# A nanobody against a plant mitochondrial protease subunit

The binder covers a surface of loops, strands and a short helical stretch on mitochondrial inner membrane protease subunit 2, from flowering plants. The patch mixes serines and charged side chains with exposed phenylalanine.

Target sequence: MGTLSSLWLLSKRVVTGGLIGITISDRWFSLNPVRGFSMQPTLVPFTQASVGSLGGDVLLVEKFCLEKYRFSHGDVIIFKSPSDHRRMMVKRLIALPGDWIRDPESHDIIQIPYGHCWVEGDNSTSSFDSRAFGPIPLGLVKGRATHVIWPPQRVGRVQKRMPTGRISSI

Starting nanobody: QVQLVESGGGLVRTGGSLRLSCAASGSIDKNYVFKWYRQAPGLQREWIATIFSDGRVRYASSVEGRFTGSRENEETVYLYLNNLEPEDTAVYYCEVMSEYDELHYWGQGTQVTVSS

The two are predicted to dock like this:
């Protein structure tokens, strides 16, 4: 009774814990390794050029923002590529629906459509973002990066930042 | 890994027209943004036009109304140079960025010479 009941109860707890963990990962949080150089220097990608291919940033991504579209200017977001829905991207949210942004090359002012946002990488010289594909539907956003949780020397909050001169406020 | 083939340059008289082309290949995906630049001797490189992945085109003010960019397909773009003037004489470059690696790739350039 004691040993077999204890093993059965422990077995149930392990299975329950696993199901809760899967549910939390599906609904509330995820961990995302940084790939690509578009968010340098804010985020450091995992690269094969590193000694031992170690030391890329891993992000804690929260999904609470998706329920009521609780996004702010300067948030770092994870989203599906508008061109290839199997590819996930990490960029900074620059503009929200109804905002006006200035194109730095043409100086034209563009209004962000309802239900869309404008995203840009922090690495201005190496970022395939809304400057290449235009505004993205908010429905493509899968979460907001809150912290770097790995490597230990880089653990901390992801800073909310805005480039100067990008939004023409109304 | 992305490779660019530029063509269409040459010698033309003032008021003439040319069509430049740029074809990209070698990326796993075909989602490209293209930019056109030119560089006259002794001058800095000048941005001319951007052809976005969705087909939109933006132009520098110096060429707007005379030059037209278009996307034939995902891998090929054109730049139509109209009403050319001797000041348009330069090497014209194509730059591409692909979604896959987010790196800039440059063509070798094509010479455009406008005679009076």
């Amino acid at each position: 009774m004691g040993t077999l009941s204890s093993l059965w109860l422990l077995s149930k707890r392990v299975v329950t814990g696993g199901l809760i963990g899967i549910t939390i990962s599906d609904r509330w949080f995820s961990l995302n390794p940084v790939r690509g150089f578009s968010m340098q220097p804010t985020l450091v990608p995992f690269t094969q050029a590193s000694v031992g291919s170690l030391g890329g940033d891993v992000l804690l991504v929260e999904k609470f923002c998706l329920e009521k579209y609780r996004f702010s200017h300067g948030d770092v977001i994870i989203f599906k590529s508008p061109s290839d829905h199997r590819r996930m991207m990490v960029k900074r949210l620059i503009a929200l629906p109804g905002d006006w942004i200035r194109d730095p090359e043409s100086h034209d002012i563009i209004q962000i459509p309802y239900g869309h946002c404008w995203v840009e990488g922090d690495n201005s010289t190496s970022s395939f973002d809304s400057r290449a594909f235009g505004p993205i539907p908010l429905g493509l956003v899968k979460g907001r990066a809150t912290h770097v949780i790995w490597p230990p020397q880089r653990v901390g909050r992801v800073q909310k930042r805005m480039p100067t001169g990008r939004i023409s406020s109304i | 890994q992305v490779q660019l083939v530029e063509s269409g340059g040459g010698l033309v008289r003032t008021g003439g027209s040319l069509r430049l082309s740029c074809a990209a290949s070698g990326s796993i995906d075909k989602n490209y943004v293209f930019k056109w630049y030119r560089q006259a001797p002794g001058l800095q490189r000048e941005w001319i036009a951007t052809i976005f992945s969705d087909g939109r085109v933006r132009y520098a003010s110096s060429v707007e109304g005379r030059f037209t960019g278009s996307r034939e397909n995902e891998e090929t773009v054109y730049l139509y140079l109209n009403n050319l003037e001797p000041e348009d004489t330069a090497v014209y470059y194509c730059e591409v960025m692909s979604e896959y690696d987010e790196l800039h790739y440059w063509g070798q350039g094509t010479q455009v010479t406008v005679s009076s």

All structures and outcomes are computed, with each effect inferred by comparing predicted interfaces rather than by measurement. Numbering runs sequentially along each chain, without an antibody scheme. Every change is made to the binder in the incumbent, the best design so far.

## Glu99→Val

Problem: Glu99 in CDR3 hydrogen-bonds to target Ser81, rests on Phe128 and bonds through its backbone to Arg87. How would Glu99→Val change the interaction?

Solution: It is predicted to weaken it greatly. No reliable pose emerges, perhaps because valine lacks both the reach and the polar tip of glutamate.

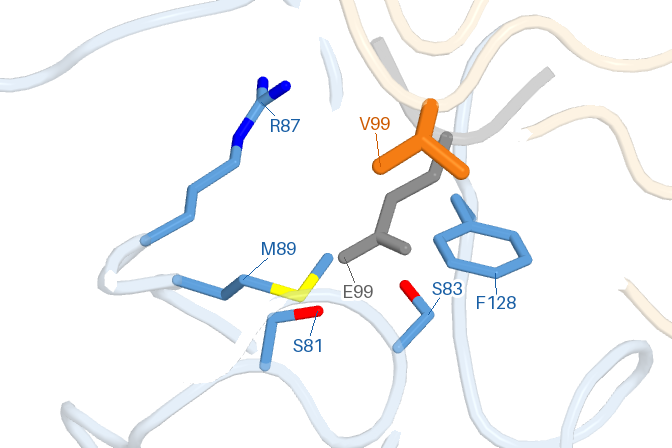
Glu99→Val near target Ser81, Arg87 and Phe128, with the old side chain gray, the new one orange and target residues blue. Here and below, any dashes link polar atoms that lie close in one sampled model; the text goes by what most predictions agree on, which may be fewer bonds.

## Tyr100→Asp

Problem: Tyr100 in CDR3 makes a backbone hydrogen bond to target Arg87. Does Tyr100→Asp leave binding unchanged?

Solution: No, predicted binding goes down. Asp100 merely lies against Arg87, and the binder shifts toward target Gly36, Phe37 and Ser38, breaking Glu99's bond to Ser81. Another acid may unsettle this already acidic loop.

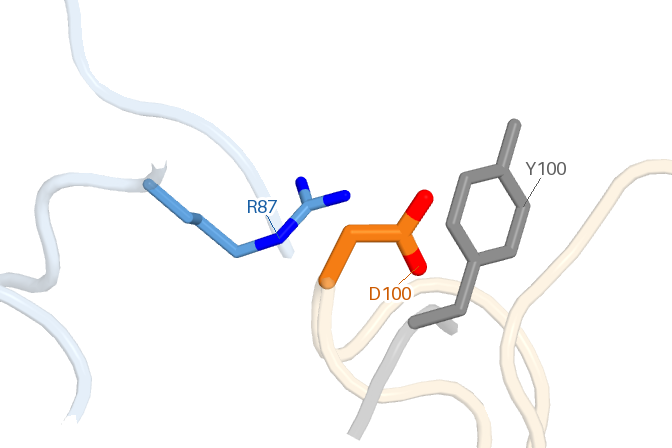
Tyr100→Asp beside target Arg87.

## Arg58→Ile

Problem: Arg58 in CDR2 forms a salt bridge with target Asp103 and a hydrogen bond to Ser106. How does Arg58→Ile stack up against the incumbent?

Solution: It falls behind in predicted binding. Ile58 finds no lasting contact, and a nonpolar side chain may be ill suited to these polar surroundings.

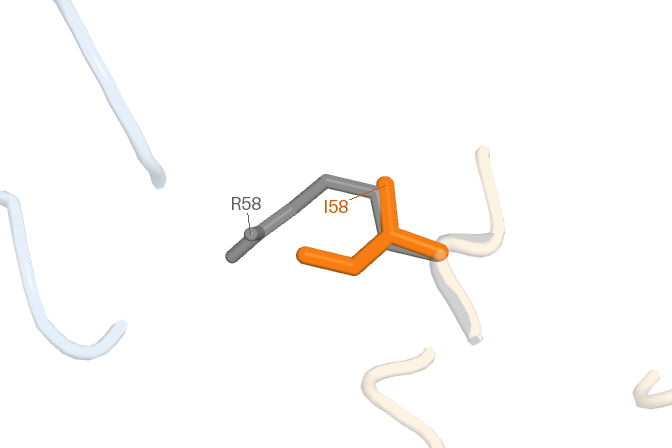
Arg58→Ile, with the old binder laid onto the new pose and no target residue close enough to draw.

## Leu103→His

Problem: Leu103 in CDR3 only grazes target Ser126. Were the binder to carry Leu103→His, how would it fare?

Solution: Likely on par with the incumbent, which stays. Histidine also just brushes Ser126, so this side chain probably contributes little. Elsewhere, binder Lys35 gains a hydrogen bond to the target's Arg131 backbone.

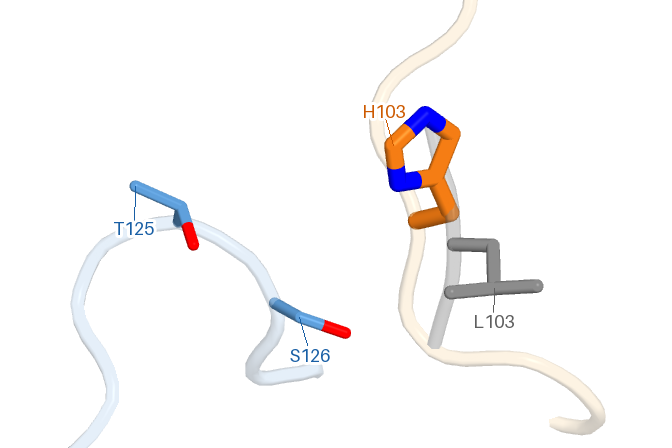
Leu103→His near target Thr125 and Ser126.

## Ser53→Val

Problem: Ser53 in CDR2 hydrogen-bonds to the backbone of target Ala132 through both its side chain and its own backbone. Could you say whether the binder attaches better after Ser53→Val?

Solution: Yes, it is predicted to attach better, and this variant becomes the incumbent. Val53 keeps the backbone bond and adds packing against target Phe128. That nonpolar contact plausibly outweighs the lost hydroxyl.

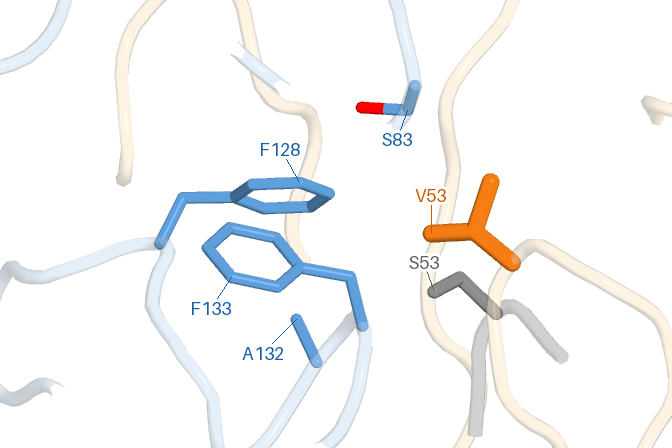
Ser53→Val near target Phe128 and Ala132.

## Glu99→Tyr

Problem: Glu99 now hydrogen-bonds to target Ser81 and Ser83 and lies against Arg87 and Phe128. What would Glu99→Tyr do to the interaction?

Solution: It would weaken it sharply in the prediction, leaving no trustworthy pose. Tyrosine can hydrogen-bond, but its bulky ring probably cannot follow glutamate's path to the serines.

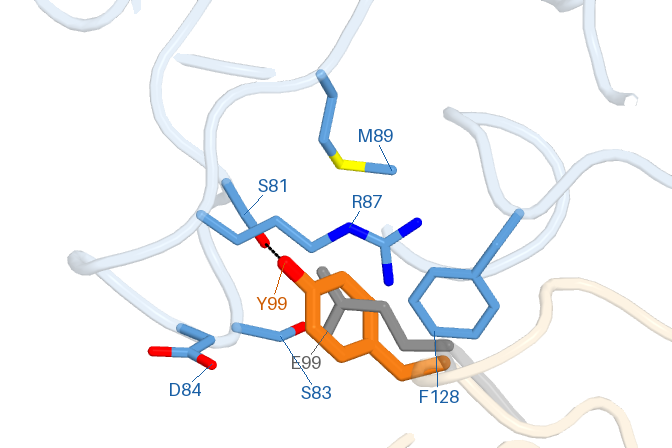
Glu99→Tyr among target Ser81, Ser83, Arg87 and Phe128.

## Phe52→Gly

Problem: Phe52 in CDR2 rests on target Arg131 and Ala132. Is binding the same after Phe52→Gly?

Solution: Yes, predicted binding is about the same, and Phe52 stays. Gly52 makes no stable contact, Val53 leaves Phe128 and Ala132, and Arg58 loses a salt bridge to target Asp108. The contacts do not explain why this costs so little.

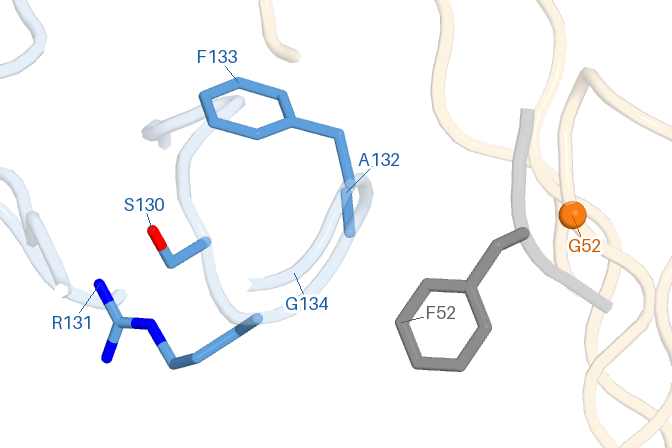
Phe52→Gly beside target Arg131, Ala132 and Phe133.

## His104→Gln

Problem: His104 in CDR3 hydrogen-bonds to the backbone of target Thr125. How does His104→Gln compare with the incumbent?

Solution: It comes out ahead in predicted binding and is carried forward. Gln104 lies against Thr125 without the hydrogen bond. Its flexibility may help it fit, though the contacts alone do not account for the gain.

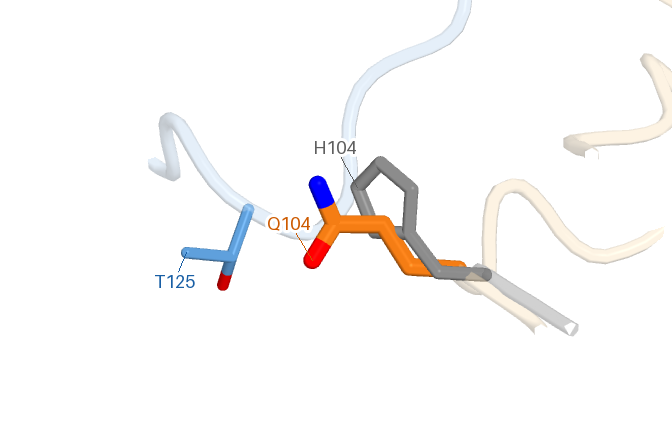
His104→Gln beside target Thr125.

## Leu103→Pro

Problem: Leu103 still has only glancing contact with target Ser126. How would a binder carrying Leu103→Pro fare?

Solution: Likely far worse than the incumbent. The pose shifts, bringing binder Asp101 to target Gly36 and Phe37 and pulling Val33 and Val53 off Ala132. Since histidine is tolerated here, proline's constrained backbone probably distorts CDR3.

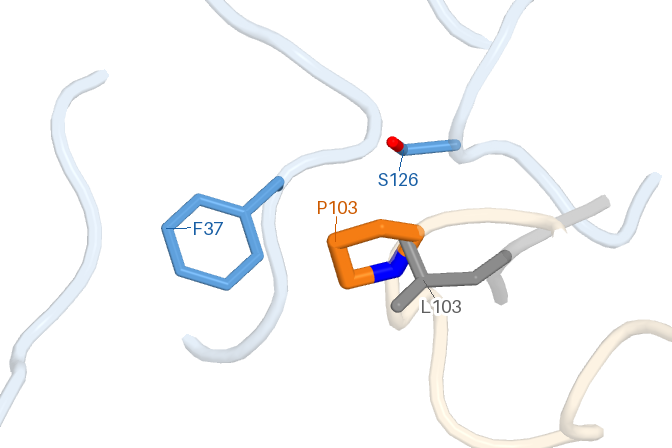
Leu103→Pro near target Phe37 and Ser126.

## Arg58→Ser

Problem: Arg58 now pairs with target Asp108 and leans on Ile110. Does the binder attach better after Arg58→Ser?

Solution: No, it is predicted to attach about as before, and arginine stays. Ser58 only skims target Asp103 and Ser106. The salt bridge thus seems dispensable, at least with a small polar replacement.

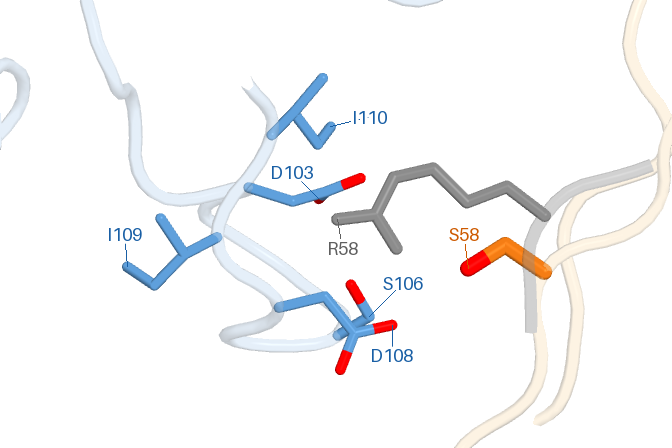
Arg58→Ser near target Asp103, Ser106, Asp108 and Ile110.

## Arg58→Pro

Problem: With Arg58 still reaching target Asp108 and Ile110, how would Arg58→Pro alter the interaction?

Solution: It is expected to weaken it. Pro58 holds no steady contact. Like isoleucine, it lacks the polarity that arginine and serine share, and it may also strain the backbone.

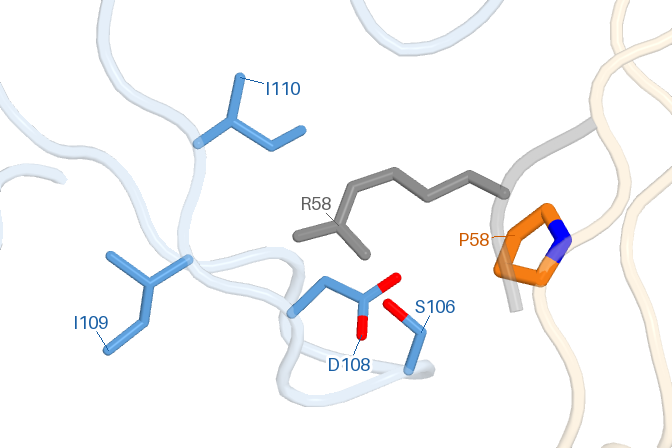
Arg58→Pro near target Ser106, Asp108 and Ile110.

## Thr50→Asn

Problem: Thr50 in CDR2 lightly touches target Arg131. Does Thr50→Asn leave binding as it is?

Solution: No, computed binding drops. Asn50 gains a hydrogen bond to target Glu105, but Glu99 loses its bond to Ser83. The new bond may come at the expense of fit elsewhere.

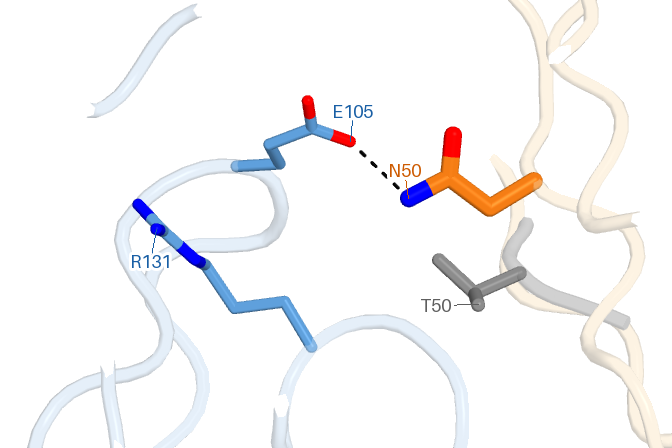
Thr50→Asn near target Glu105 and Arg131.

## Lys35→Leu

Problem: Lys35 in CDR1 just brushes target Arg131 in the incumbent. Where does Lys35→Leu stand on binding?

Solution: Far behind in the prediction, with no dependable pose. So light a contact hardly explains this. However, Lys35 pairs with target Glu105 in the starting design, so its charge may matter.

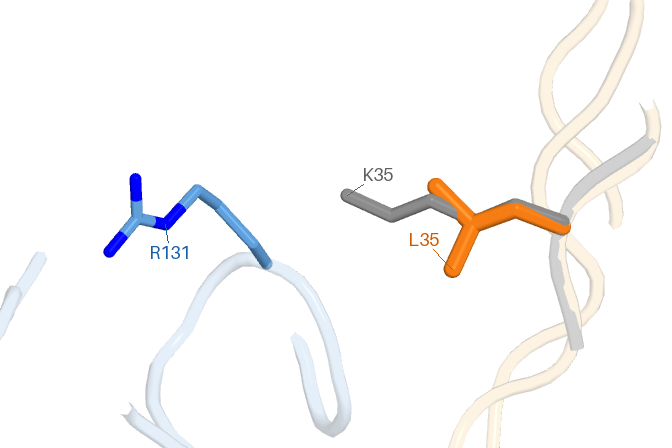
Lys35→Leu near target Arg131, with the variant laid onto the earlier design's pose.

## Glu99→Lys

Problem: Glu99 bonds to target Ser81, Ser83 and Arg87 and packs against Phe128. Were it changed by Glu99→Lys, how would the binder fare?

Solution: Likely much worse, and no convincing pose is found. Lysine would bring a positive charge next to Arg87 and cannot accept hydrogen bonds from the serines.

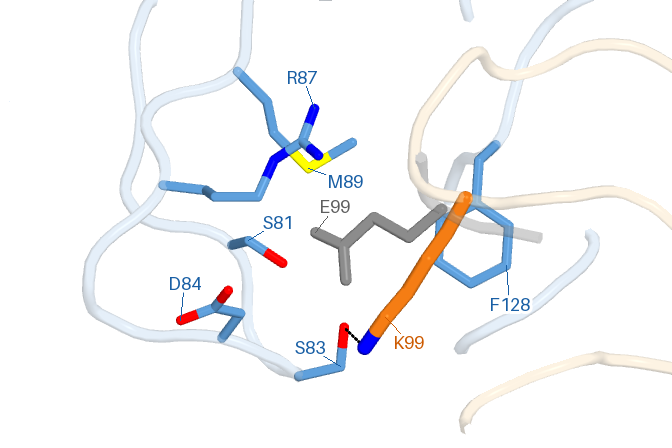
Glu99→Lys among target Ser81, Ser83, Arg87 and Phe128.

## Glu99→Phe

Problem: Besides bonding to the serines, Glu99 lies against target Arg87 and Phe128. Can you tell whether Glu99→Phe improves attachment?

Solution: No, the binder is predicted to attach far less well and has no reliable pose. As with tyrosine, a rigid ring seems too bulky, even with an aromatic neighbor.

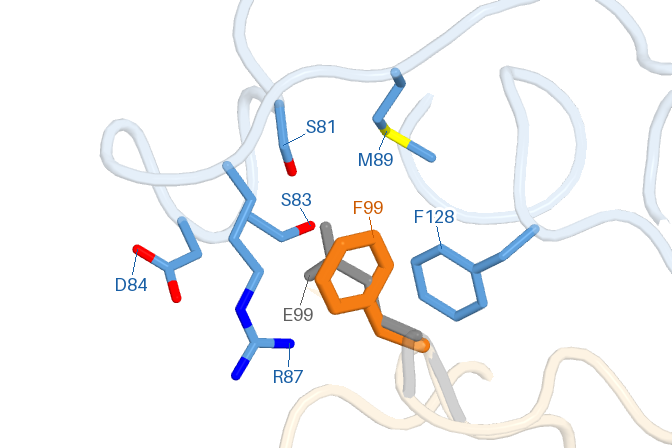
Glu99→Phe among target Ser81, Ser83, Arg87 and Phe128.

## Glu99→Met

Problem: Glu99 extends past target Arg87 and Phe128 to Ser81 and Ser83. How would Glu99→Met affect the interaction?

Solution: It would weaken modelled binding, though a pose survives. Met99 packs against target Asp84, Arg87 and Phe128 and keeps the backbone bond, while binder Asn31 picks up a bond to Ser83. Methionine seems to mimic glutamate's slender shape but cannot replace its bonds to the serines.

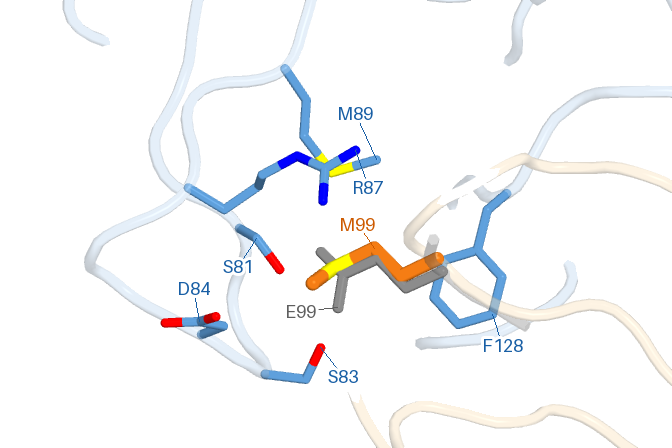
Glu99→Met among target Ser81, Ser83, Asp84, Arg87 and Phe128.

## Glu99→Asp

Problem: Glu99's carboxylate reaches both target Ser81 and Ser83. Is binding unchanged by Glu99→Asp?

Solution: No, predicted binding declines. Asp99 keeps Ser83 and Phe128 and forms a salt bridge with Arg87, but loses Ser81 and the backbone bond. Length appears to matter alongside charge.

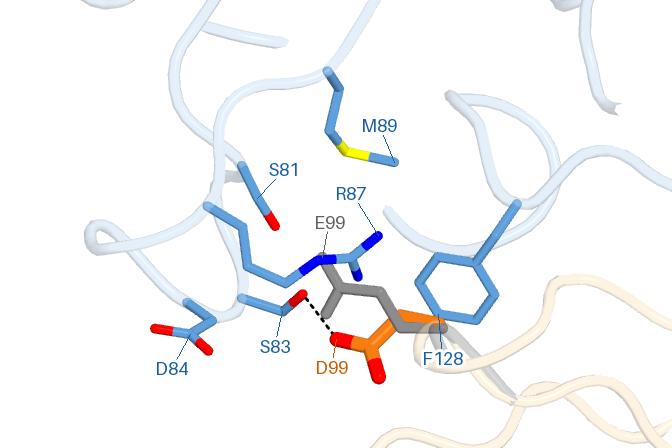
Glu99→Asp among target Ser81, Ser83, Arg87 and Phe128.

## Val33→Ala

Problem: Val33 in CDR1 sits against target Phe128 and Ala132. How does Val33→Ala measure up to the incumbent?

Solution: It is ahead in predicted binding and becomes the incumbent. Ala33 retains only the Ala132 contact. The smaller side chain may let its neighbors settle more closely around the target.

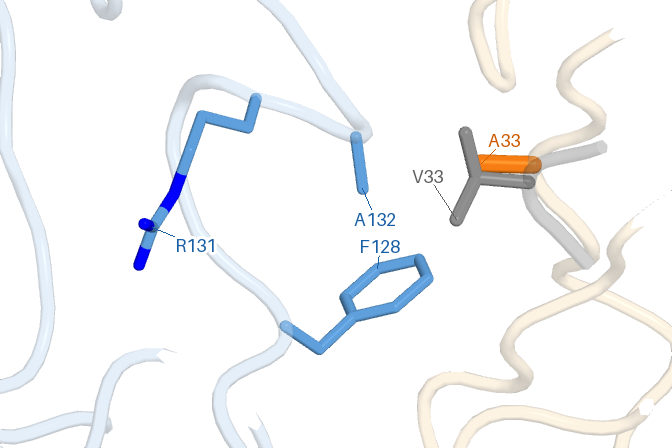
Val33→Ala near target Phe128, Arg131 and Ala132.

## The resulting design

The best design carries Val33→Ala/Ser53→Val/His104→Gln. Its predicted binding is far better than the starting nanobody's, and its interface is modelled with confidence.

Final sequence: QVQLVESGGGLVRTGGSLRLSCAASGSIDKNYAFKWYRQAPGLQREWIATIFVDGRVRYASSVEGRFTGSRENEETVYLYLNNLEPEDTAVYYCEVMSEYDELQYWGQGTQVTVSS

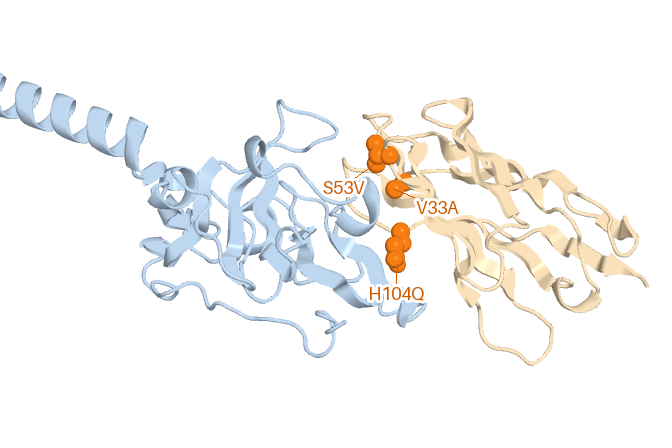
The final complex, with the target pale blue, the binder pale orange and side chains that differ from the start as orange spheres.

## What this target wants

The predictions favor glutamate at binder position 99, long and polar enough to reach target Ser81 and Ser83 beside Arg87. They also favor Lys35, which pairs with target Glu105 in the final model. Binder Met97 and Glu102 lie on target Phe128, with Glu102 bridging to Arg87 and Lys91, although neither was varied.

Around target Phe128 and Ala132, compact nonpolar side chains do well: alanine at binder position 33 and valine at 53. Glutamine is preferred to histidine at 104. Position 58 accepts polar arginine or serine, while 52 tolerates glycine and 103 histidine.

The predictions argue against replacing Glu99, especially with a ring, valine or lysine. They also disfavor leucine at 35, asparagine at 50, isoleucine at 58, aspartate at 100, and proline at 58 or 103.